Researcher: How does a binder grip a row of strands where greasy valines and leucine lie among polar glutamines, beside a loop that carries both charge and a proline? That is the problem this site on a bacterial DUF2218 domain-containing protein poses for a nanobody.

The target is: MIVLQIVPRAGTDAYKLLRDKVTHEARTWSWRNKAKTRLQHVQKRAGYIEVGSAEGVVVAQIVPAKESDQFFLAEKFIGRLIAWFADDLATINLQFLDVPRTKKKK

The starting nanobody is: EVQLVESGGGVVQPGGSLRLSCAASGFTSDFNDMYWYRQAAGIERELIATISYFGLTSYVDSVKGRFTISRDNSENTMYLQMNSLRAEDTGLYYCARQMILTNTRKYWGQGTLVTVSS

Folding the sequences together gives this model.
Amino acid sequence: MIVLQIVPRAGTDAYKLLRDKVTHEARTWSWRNKAKTRLQHVQKRAGYIEVGSAEGVVVAQIVPAKESDQFFLAEKFIGRLIAWFADDLATINLQFLDVPRTKKKK
Amino acid sequence: EVQLVESGGGVVQPGGSLRLSCAASGFTSDFNDMYWYRQAAGIERELIATISYFGLTSYVDSVKGRFTISRDNSENTMYLQMNSLRAEDTGLYYCARQMILTNTRKYWGQGTLVTVSS
């Protein structure tokens, strides 16, 4: 499972930046819900990204349609974060977290 | 000082139910994912259920449909509702908390014992 933390430079609200960019300018990303907590790529079958914020930091969890879609969504999202907000962000962290094992081969 | 304390373990007959609790204290951030692990005697600890900060859940196949993980962030507590218990569910149940903001440490409780026997 992939989780991200998007840490802004001091005095910046990373969620507000992301919300406003996606709402008003983005072409390849849009909101899946009215609360603006679920991002979707134009390739909507890939799944979505849950976003939340606290203390000015965006926390995101990738929710892929299938396991391999998580890498597609992560790559495309991080690329947009860099392109949109390079001057506003201090750190983008990505974590690979454990998930319960499933009955796939063996 | 941070702590995770499990409770709700006990002895139950096959087909019975238990509800485990994991109370967290001393943490300065609410950004975390929570886990239930179990360990039977002589076996490696197994991750059986997870609930993310966003409330998204996953289960190992052997407990799917029988166990339900939930969390109450206002009380800083996670739960595991265990229904239709089987002898193979016997073991020591641990909660764990994965921090996802201020640090990336995983914190562990000391465990609560569940015994399923007739």
């Amino acid at each position: 499972m992939i989780v991200l933390q998007i840490v802004p430079r001091a005095g910046t609200d990373a969620y507000k930046l992301l919300r406003d960019k996606v709402t008003h300018e983005a072409r390849t990303w849009s909101w899946r819900n009215k609360a603006k907590t679920r991002l979707q790529h134009v390739q909507k079958r890939a799944g979505y990204i849950e976003v939340g914020s606290a203390e000015g930091v965006v926390v995101a969890q990738i929710v892929p349609a299938k396991e391999s879609d998580q890498f597609f969504l992560a790559e495309k999202f991080i690329g947009r974060l860099i392109a949109w907000f390079a001057d506003d962000l201090a750190t983008i962290n990505l974590q690979f977290l454990d998930v319960p094992r499933t009955k796939k081969k063996k | 000082e941070v702590q995770l304390v499990e409770s709700g373990g006990g002895v139950v007959q096959p087909g019975g139910s238990l509800r485990l609790s994991c109370a967290a204290s001393g943490f300065t951030s609410d950004f975390n994912d929570m886990y239930w692990y179990r360990q039977a005697a002589g076996i490696e600890r197994e991750l059986i259920a997870t609930i993310s900060y966003f409330g998204l859940t996953s289960y190992v196949d052997s407990v799917k449909g029988r166990f339900t993980i939930s969390r109450d962030n206002s009380e800083n507590t996670m739960y595991l509702q265990m229904n239709s218990l089987r002898a193979e569910d016997t073991g020591l149940y641990y909660c764990a908390r994965q921090m996802i903001l201020t640090n990336t440490r995983k914190y562990w409780g000391q465990g609560t014992l569940v015994t399923v026997s007739s």

Modeller: The structures and the shifts in binding are all computed, and none is measured. Numbering runs sequentially along each chain, without an antibody scheme. Each change is compared with the working design, the best one up to that point.

Researcher: In CDR3, the backbone of Ile100 hydrogen-bonds to target Gln5. What does Ile100 to Val do?

Modeller: It is expected to hurt, so isoleucine stays. No reliable bound arrangement emerges. Valine has the same backbone, which suggests that isoleucine's extra carbon helps seat the loop.

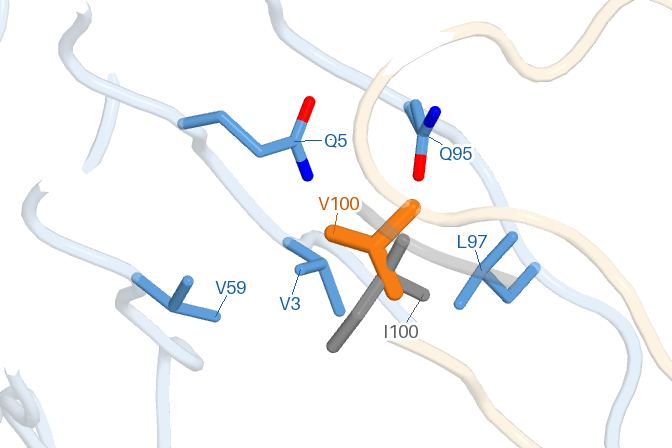
Ile100 to Val, with the old side chain gray, the new one orange, and target residues including Gln5 and Val59 blue. Throughout, dashed lines are the polar contacts of just the one model drawn; the discussion ignores those that don't recur across predictions.

Researcher: Tyr53 in CDR2 has no lasting contact with the target. What about Tyr53 to Met?

Modeller: Predicted affinity is higher, and Met53 enters the working design. It lies against target Val3 and Val59, probably because a flexible, nonpolar chain fits these valines better than a rigid ring. Elsewhere, binder Tyr37 gains a hydrogen bond to target Asp98, while binder Ile100 and Leu101 settle against target Gln5 and Val59, respectively.

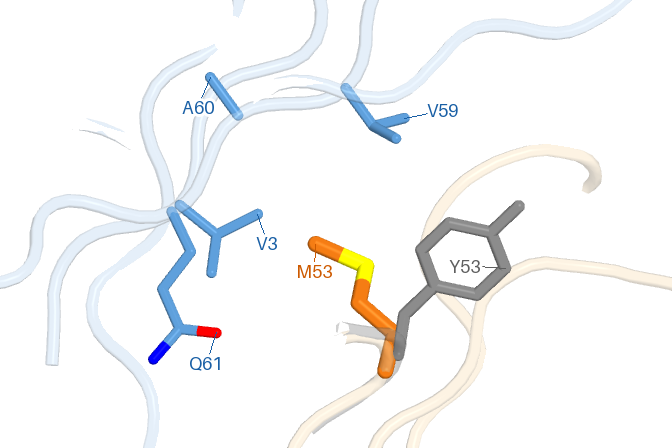
Tyr53 to Met, with target Val3, Val59, Ala60 and Gln61.

Researcher: The binder's Tyr59, also in CDR2, only grazes target Pro100. How does Tyr59 to Val fare?

Modeller: Predicted affinity is far lower, and tyrosine is kept. The complex cannot be placed with any certainty. So faint a contact does not explain the loss, though the ring may support the nanobody's own structure.

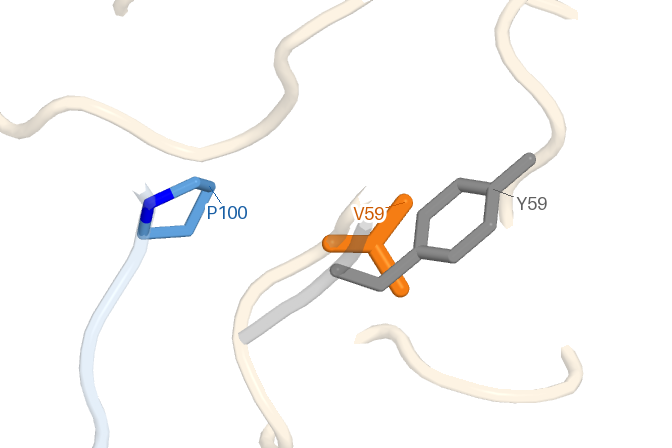
Tyr59 to Val beside target Pro100.

Researcher: Leu101 in CDR3 rests on target Val57 and Val59. What follows from Leu101 to Asp?

Modeller: That is expected to hurt, so leucine remains. Aspartate merely brushes target Gln5 and Gln95. New contacts with target Leu97 and Thr102 appear elsewhere, but hydrogen bonds to target Asp98 and Gln5 go, along with packing on target Val63. A carboxylate is presumably a poor cover for two valines.

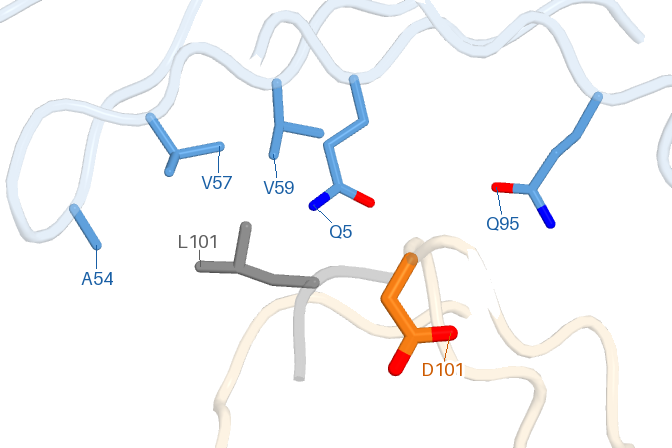
Leu101 to Asp, with target Gln5, Val57, Val59 and Gln95.

Researcher: Leu56 in CDR2 leans on target Val63. Suppose the change is Leu56 to Asp.

Modeller: Predicted affinity drops sharply, and the change is left out. There is no dependable structure to inspect, but trading a nonpolar contact for a charge may remove support that this design needs.

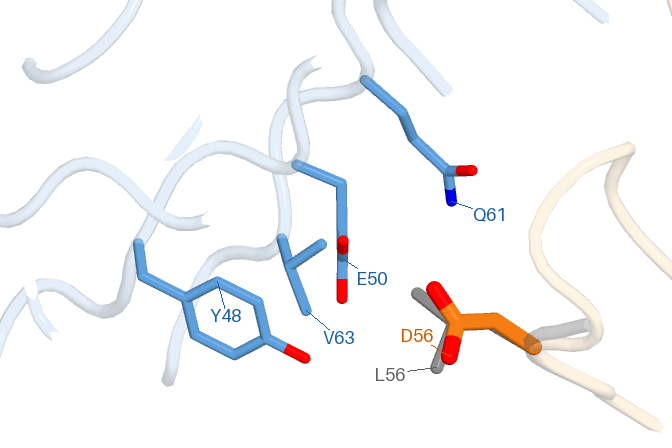
Leu56 to Asp, laid onto the earlier design's pose, with target Tyr48, Glu50, Gln61 and Val63.

Researcher: And Leu56 to Thr, an uncharged residue at that same contact with target Val63?

Modeller: It too is expected to hurt badly, so Leu56 stays. Again the binding geometry is unresolved. Charge alone cannot explain both results, and this working design seems to depend on leucine's nonpolar reach.

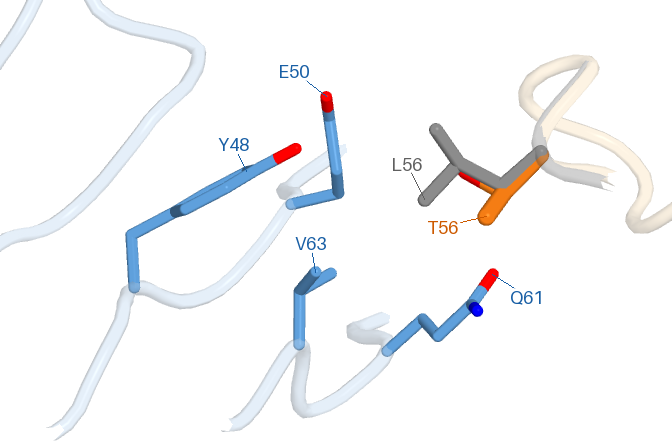
Leu56 to Thr, laid onto the earlier design's pose, with target Tyr48, Glu50, Gln61 and Val63.

Researcher: Back at the binder's light touch on target Pro100, what does Tyr59 to Trp do?

Modeller: Predicted affinity is about the same, and tyrosine remains. Tryptophan skims target Pro100 and Thr102. Binder Asp61 gains contact with target Thr102, while binder Ile100 leaves target Val59. Set beside the valine result, this suggests that a large aromatic side chain is what matters here.

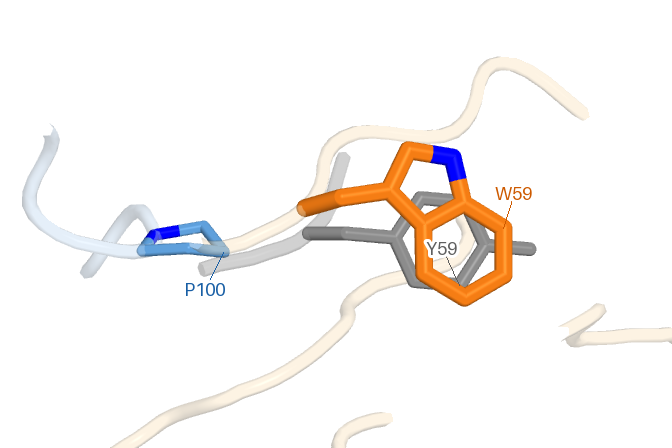
Tyr59 to Trp beside target Pro100.

Researcher: Thr104 in CDR3 sits against target Gln95. What about Thr104 to Leu?

Modeller: Predicted affinity is lower, so threonine is retained. Leucine still meets target Gln95, and again binder Asp61 gains target Thr102 as binder Ile100 loses target Val59. Those same shifts came at no cost with Trp59, so the contacts leave this loss unexplained.

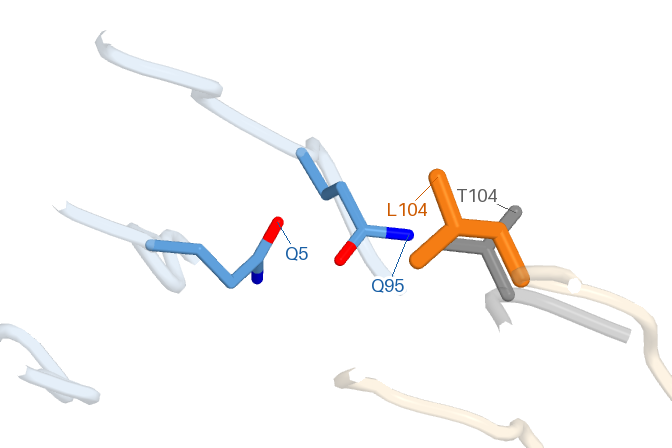
Thr104 to Leu, with target Gln5 and Gln95.

Researcher: Phe54 in CDR2 spans target Glu50, Val51, Gly52, Val59, Ala60 and Gln61. How does Phe54 to Gln compare?

Modeller: It is expected to hurt greatly, and Phe54 stays. No trustworthy complex results. Target Gly52 has no side chain, so it probably leaves a flat patch that a ring covers better than a flexible amide.

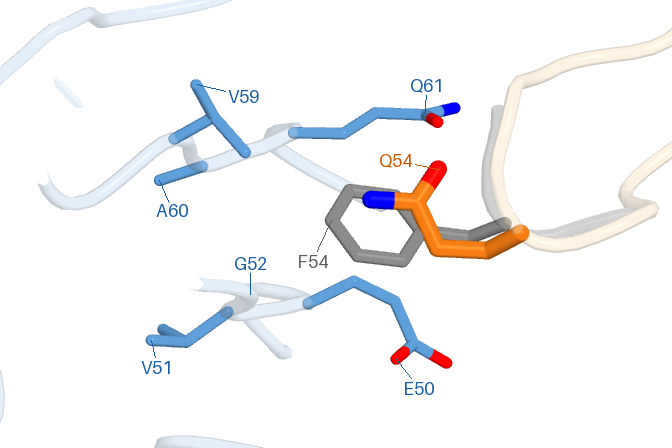
Phe54 to Gln, laid onto the earlier design's pose, with target Glu50 through Gly52 and Val59 through Gln61.

Researcher: What if the threonine against target Gln95 loses its methyl group, with Thr104 to Ser?

Modeller: Predicted affinity falls, and the change is dropped. Serine hydrogen-bonds to target Gln95, but binder Ile100 and Leu101 lose their packing on target Val59 and Val57, respectively. The new bond may be too little to repay a loosened CDR3.

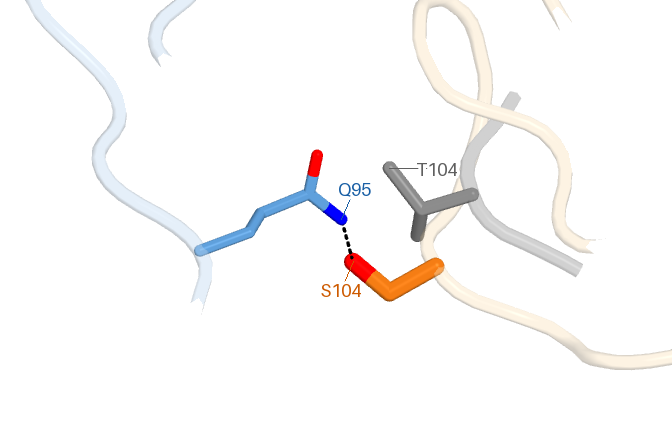
Thr104 to Ser beside target Gln95.

Researcher: Ser58 in CDR2 lies against target Pro100. What comes of Ser58 to Tyr?

Modeller: It is expected to help, and Tyr58 joins Met53 in the working design. Tyrosine keeps the proline contact and adds a hydrogen bond to target Gln61. Binder Asp61 also meets target Thr102, though binder Ile100 leaves target Val59. The likely advantage is that the ring suits proline while carrying a hydroxyl far enough to reach the strand.

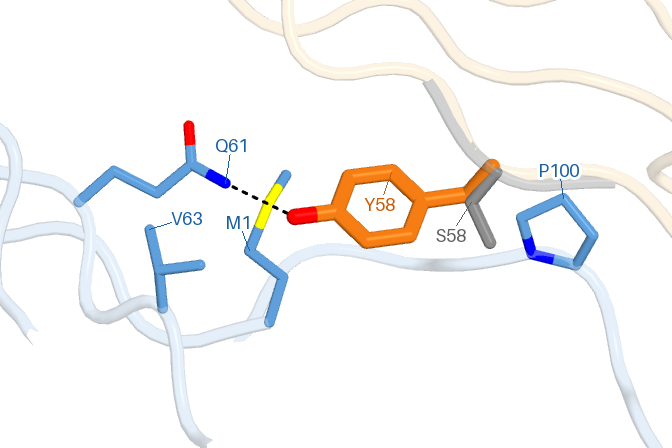
Ser58 to Tyr, with target Met1, Gln61, Val63 and Pro100.

Researcher: Asp33 in CDR1 hardly reaches target Met1 and Leu97. What does Asp33 to Val do?

Modeller: Predicted affinity is higher, so Val33 is carried forward too. Valine packs against both residues, plausibly because their nonpolar side chains suit it better than a charge. Binder Thr50 gains a hydrogen bond to the backbone of target Asp98, and binder Ser52 and Ile100 meet target Met1 and Val59, respectively. In exchange, binder Met53 and Phe54 lose target Val59, and Phe54 also loses target Ala60.

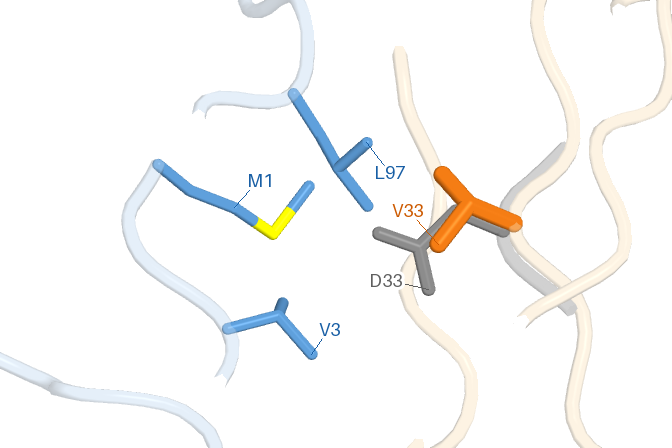
Asp33 to Val, with target Met1, Val3 and Leu97.

Researcher: The binder's Phe54 now covers target Glu50, Val51, Gly52 and Gln61. What about Phe54 to Asn?

Modeller: Predicted affinity is much lower, and the ring stays. Asparagine holds only target Glu50. Despite added packing by binder Met53 and Tyr58, binder Asp61 also loses its hydrogen bond to the backbone of target Lys103. As with glutamine, an amide seems unable to replace a broad aromatic face.

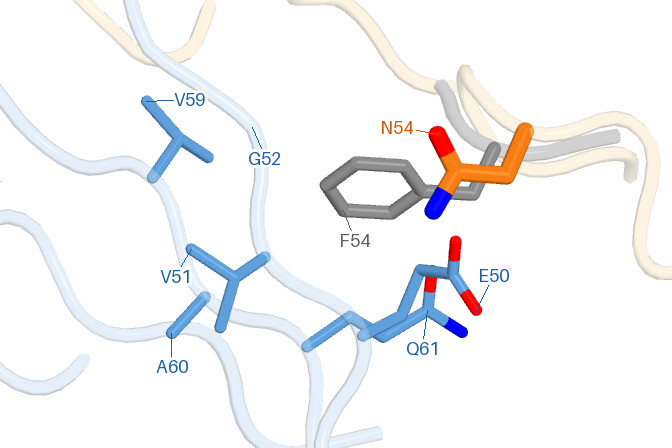
Phe54 to Asn, with target Glu50, Val51, Gly52 and Gln61.

Researcher: The binder's Leu56 still rests on target Val63. How does Leu56 to Ser fare?

Modeller: Little change in binding is expected, and leucine is kept. Serine only brushes target Gln61 and Val63, while binder Phe54 gains target Val59 and binder Tyr58 gains target Met1. With Tyr58 and Val33 present, the binder may rely less on leucine, although serine also differs from the earlier replacements.

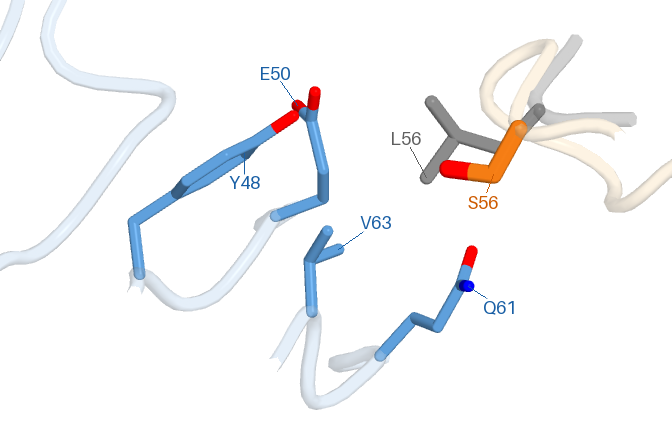
Leu56 to Ser, with target Tyr48, Glu50, Gln61 and Val63.

Researcher: And Phe54 to Tyr, adding a hydroxyl to the ring over target Glu50, Val51, Gly52 and Gln61?

Modeller: Predicted affinity holds roughly level, so phenylalanine remains. Tyrosine keeps those contacts and hydrogen-bonds to the backbone of target Gly52 and Val59. These bonds may only repay the cost of stripping water from the polar groups.

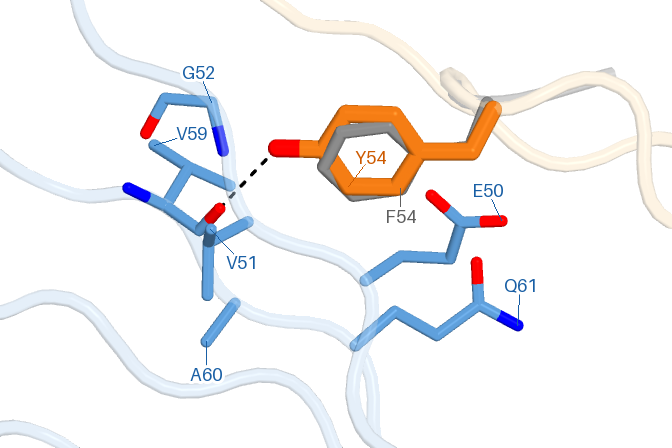
Phe54 to Tyr, with target Glu50, Gly52, Val59 and Gln61.

Researcher: What does Leu56 to Thr do in this working design, where leucine again touches target Val63?

Modeller: This time it is expected to make little difference, and it is not adopted. Threonine grazes target Gln61 and Val63, and binder Tyr58 picks up target Met1. The same change carries a large predicted penalty before Tyr58 and Val33 arrive, so they probably supply enough support to spare the leucine. Their separate shares cannot be told apart.

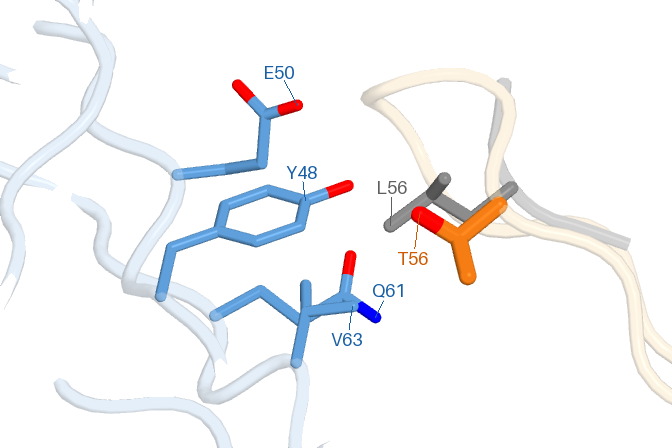
Leu56 to Thr, with target Tyr48, Glu50, Gln61 and Val63.

Researcher: Ser52 in CDR2 touches target Met1 and hydrogen-bonds to target Gln61. What about Ser52 to Asn?

Modeller: It is expected to hurt severely, so serine stays. The bond to target Gln61 survives, and binder Phe54 regains target Val59. However, binder positions 52 and 33 both lose target Met1, and binder Thr50 loses its bond to target Asp98. The larger amide may wedge a close-fitting region apart.

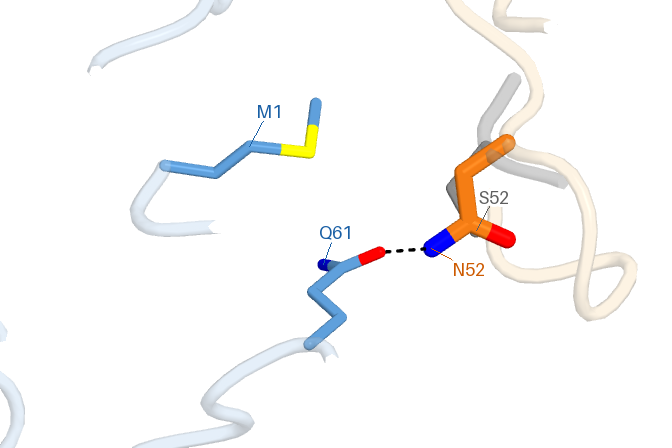
Ser52 to Asn, with target Met1 and Gln61.

Researcher: Thr50 in CDR2 makes that hydrogen bond to the backbone of target Asp98. What happens with Thr50 to Val?

Modeller: Predicted affinity is essentially unchanged, and threonine is retained. Valine rests on target Pro100 instead, while binder Val33 and Ser52 lose target Met1 and binder Tyr58 loses target Val99. Its similar shape may suffice, though the contacts do not show why those losses cost so little.

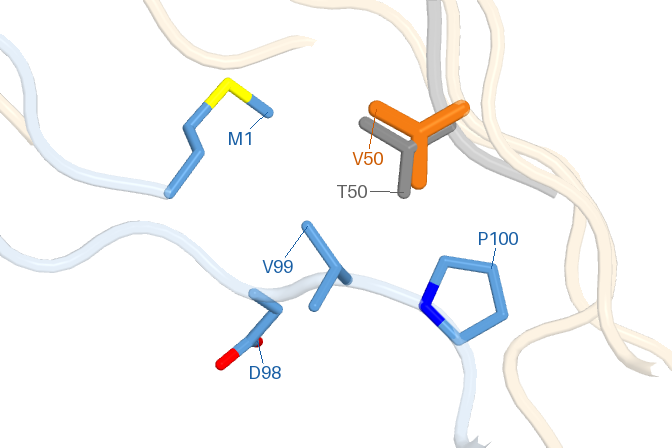
Thr50 to Val, with target Met1, Asp98, Val99 and Pro100.

Researcher: The binder's Thr104 now only skims target Gln95. How does Thr104 to Asn compare?

Modeller: It is expected neither to help nor to hurt appreciably, so Thr104 stays. Asparagine lightly touches target Gln95 and Leu97, and binder Val33 loses its packing on that leucine. A modest polar residue seems acceptable at so marginal a contact.

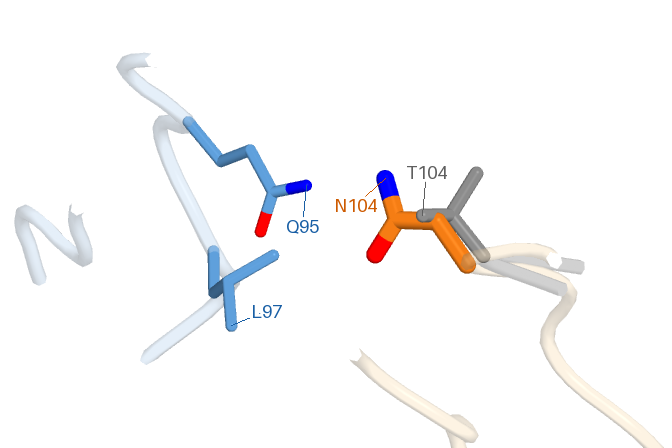
Thr104 to Asn, with target Gln95 and Leu97.

Researcher: Which design comes out best overall?

Modeller: The one combining Asp33 to Val, Tyr53 to Met and Ser58 to Tyr. Its predicted affinity is far higher than the starting design's, and its interface is modelled with confidence.

Its sequence is: EVQLVESGGGVVQPGGSLRLSCAASGFTSDFNVMYWYRQAAGIERELIATISMFGLTYYVDSVKGRFTISRDNSENTMYLQMNSLRAEDTGLYYCARQMILTNTRKYWGQGTLVTVSS

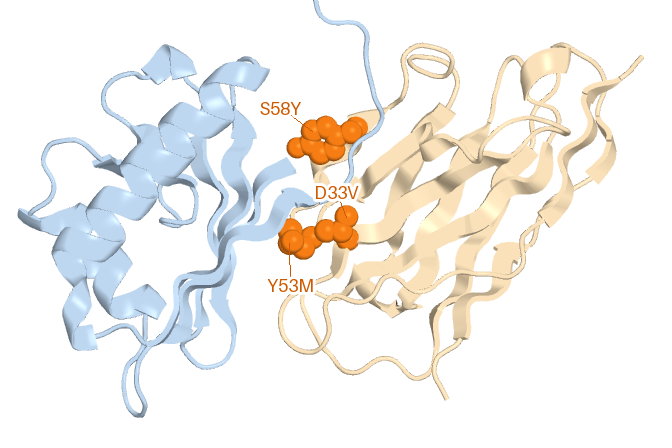
The whole final complex, with the target pale blue, the binder pale orange, and binder side chains Val33, Met53 and Tyr58 as orange spheres.

Researcher: What does this target want from a binder?

Modeller: The predictions favor nonpolar cover for its strands: binder Val33 on target Met1 and Leu97, binder Met53 on target Val3, and binder Ile100 and Leu101 over target Gln5 and Val59. They also favor phenylalanine or tyrosine at binder position 54 over target Gly52, a small serine at 52 bonding to target Gln61, and a tyrosine at 58 linking target Gln61 and Pro100. Along the target's loop, binder Leu47 and Asp61 add contacts and binder Lys106 forms a salt bridge with target Asp98, though no change tests them directly.

In the binder, the predictions disfavor aspartate at 33 or 101, amides at 52 or 54, valine in place of Ile100 or the ring at 59, and leucine or serine at 104. Position 56 tolerates small polar residues only in the design with more support elsewhere, and an added hydrogen bond does not by itself raise predicted affinity.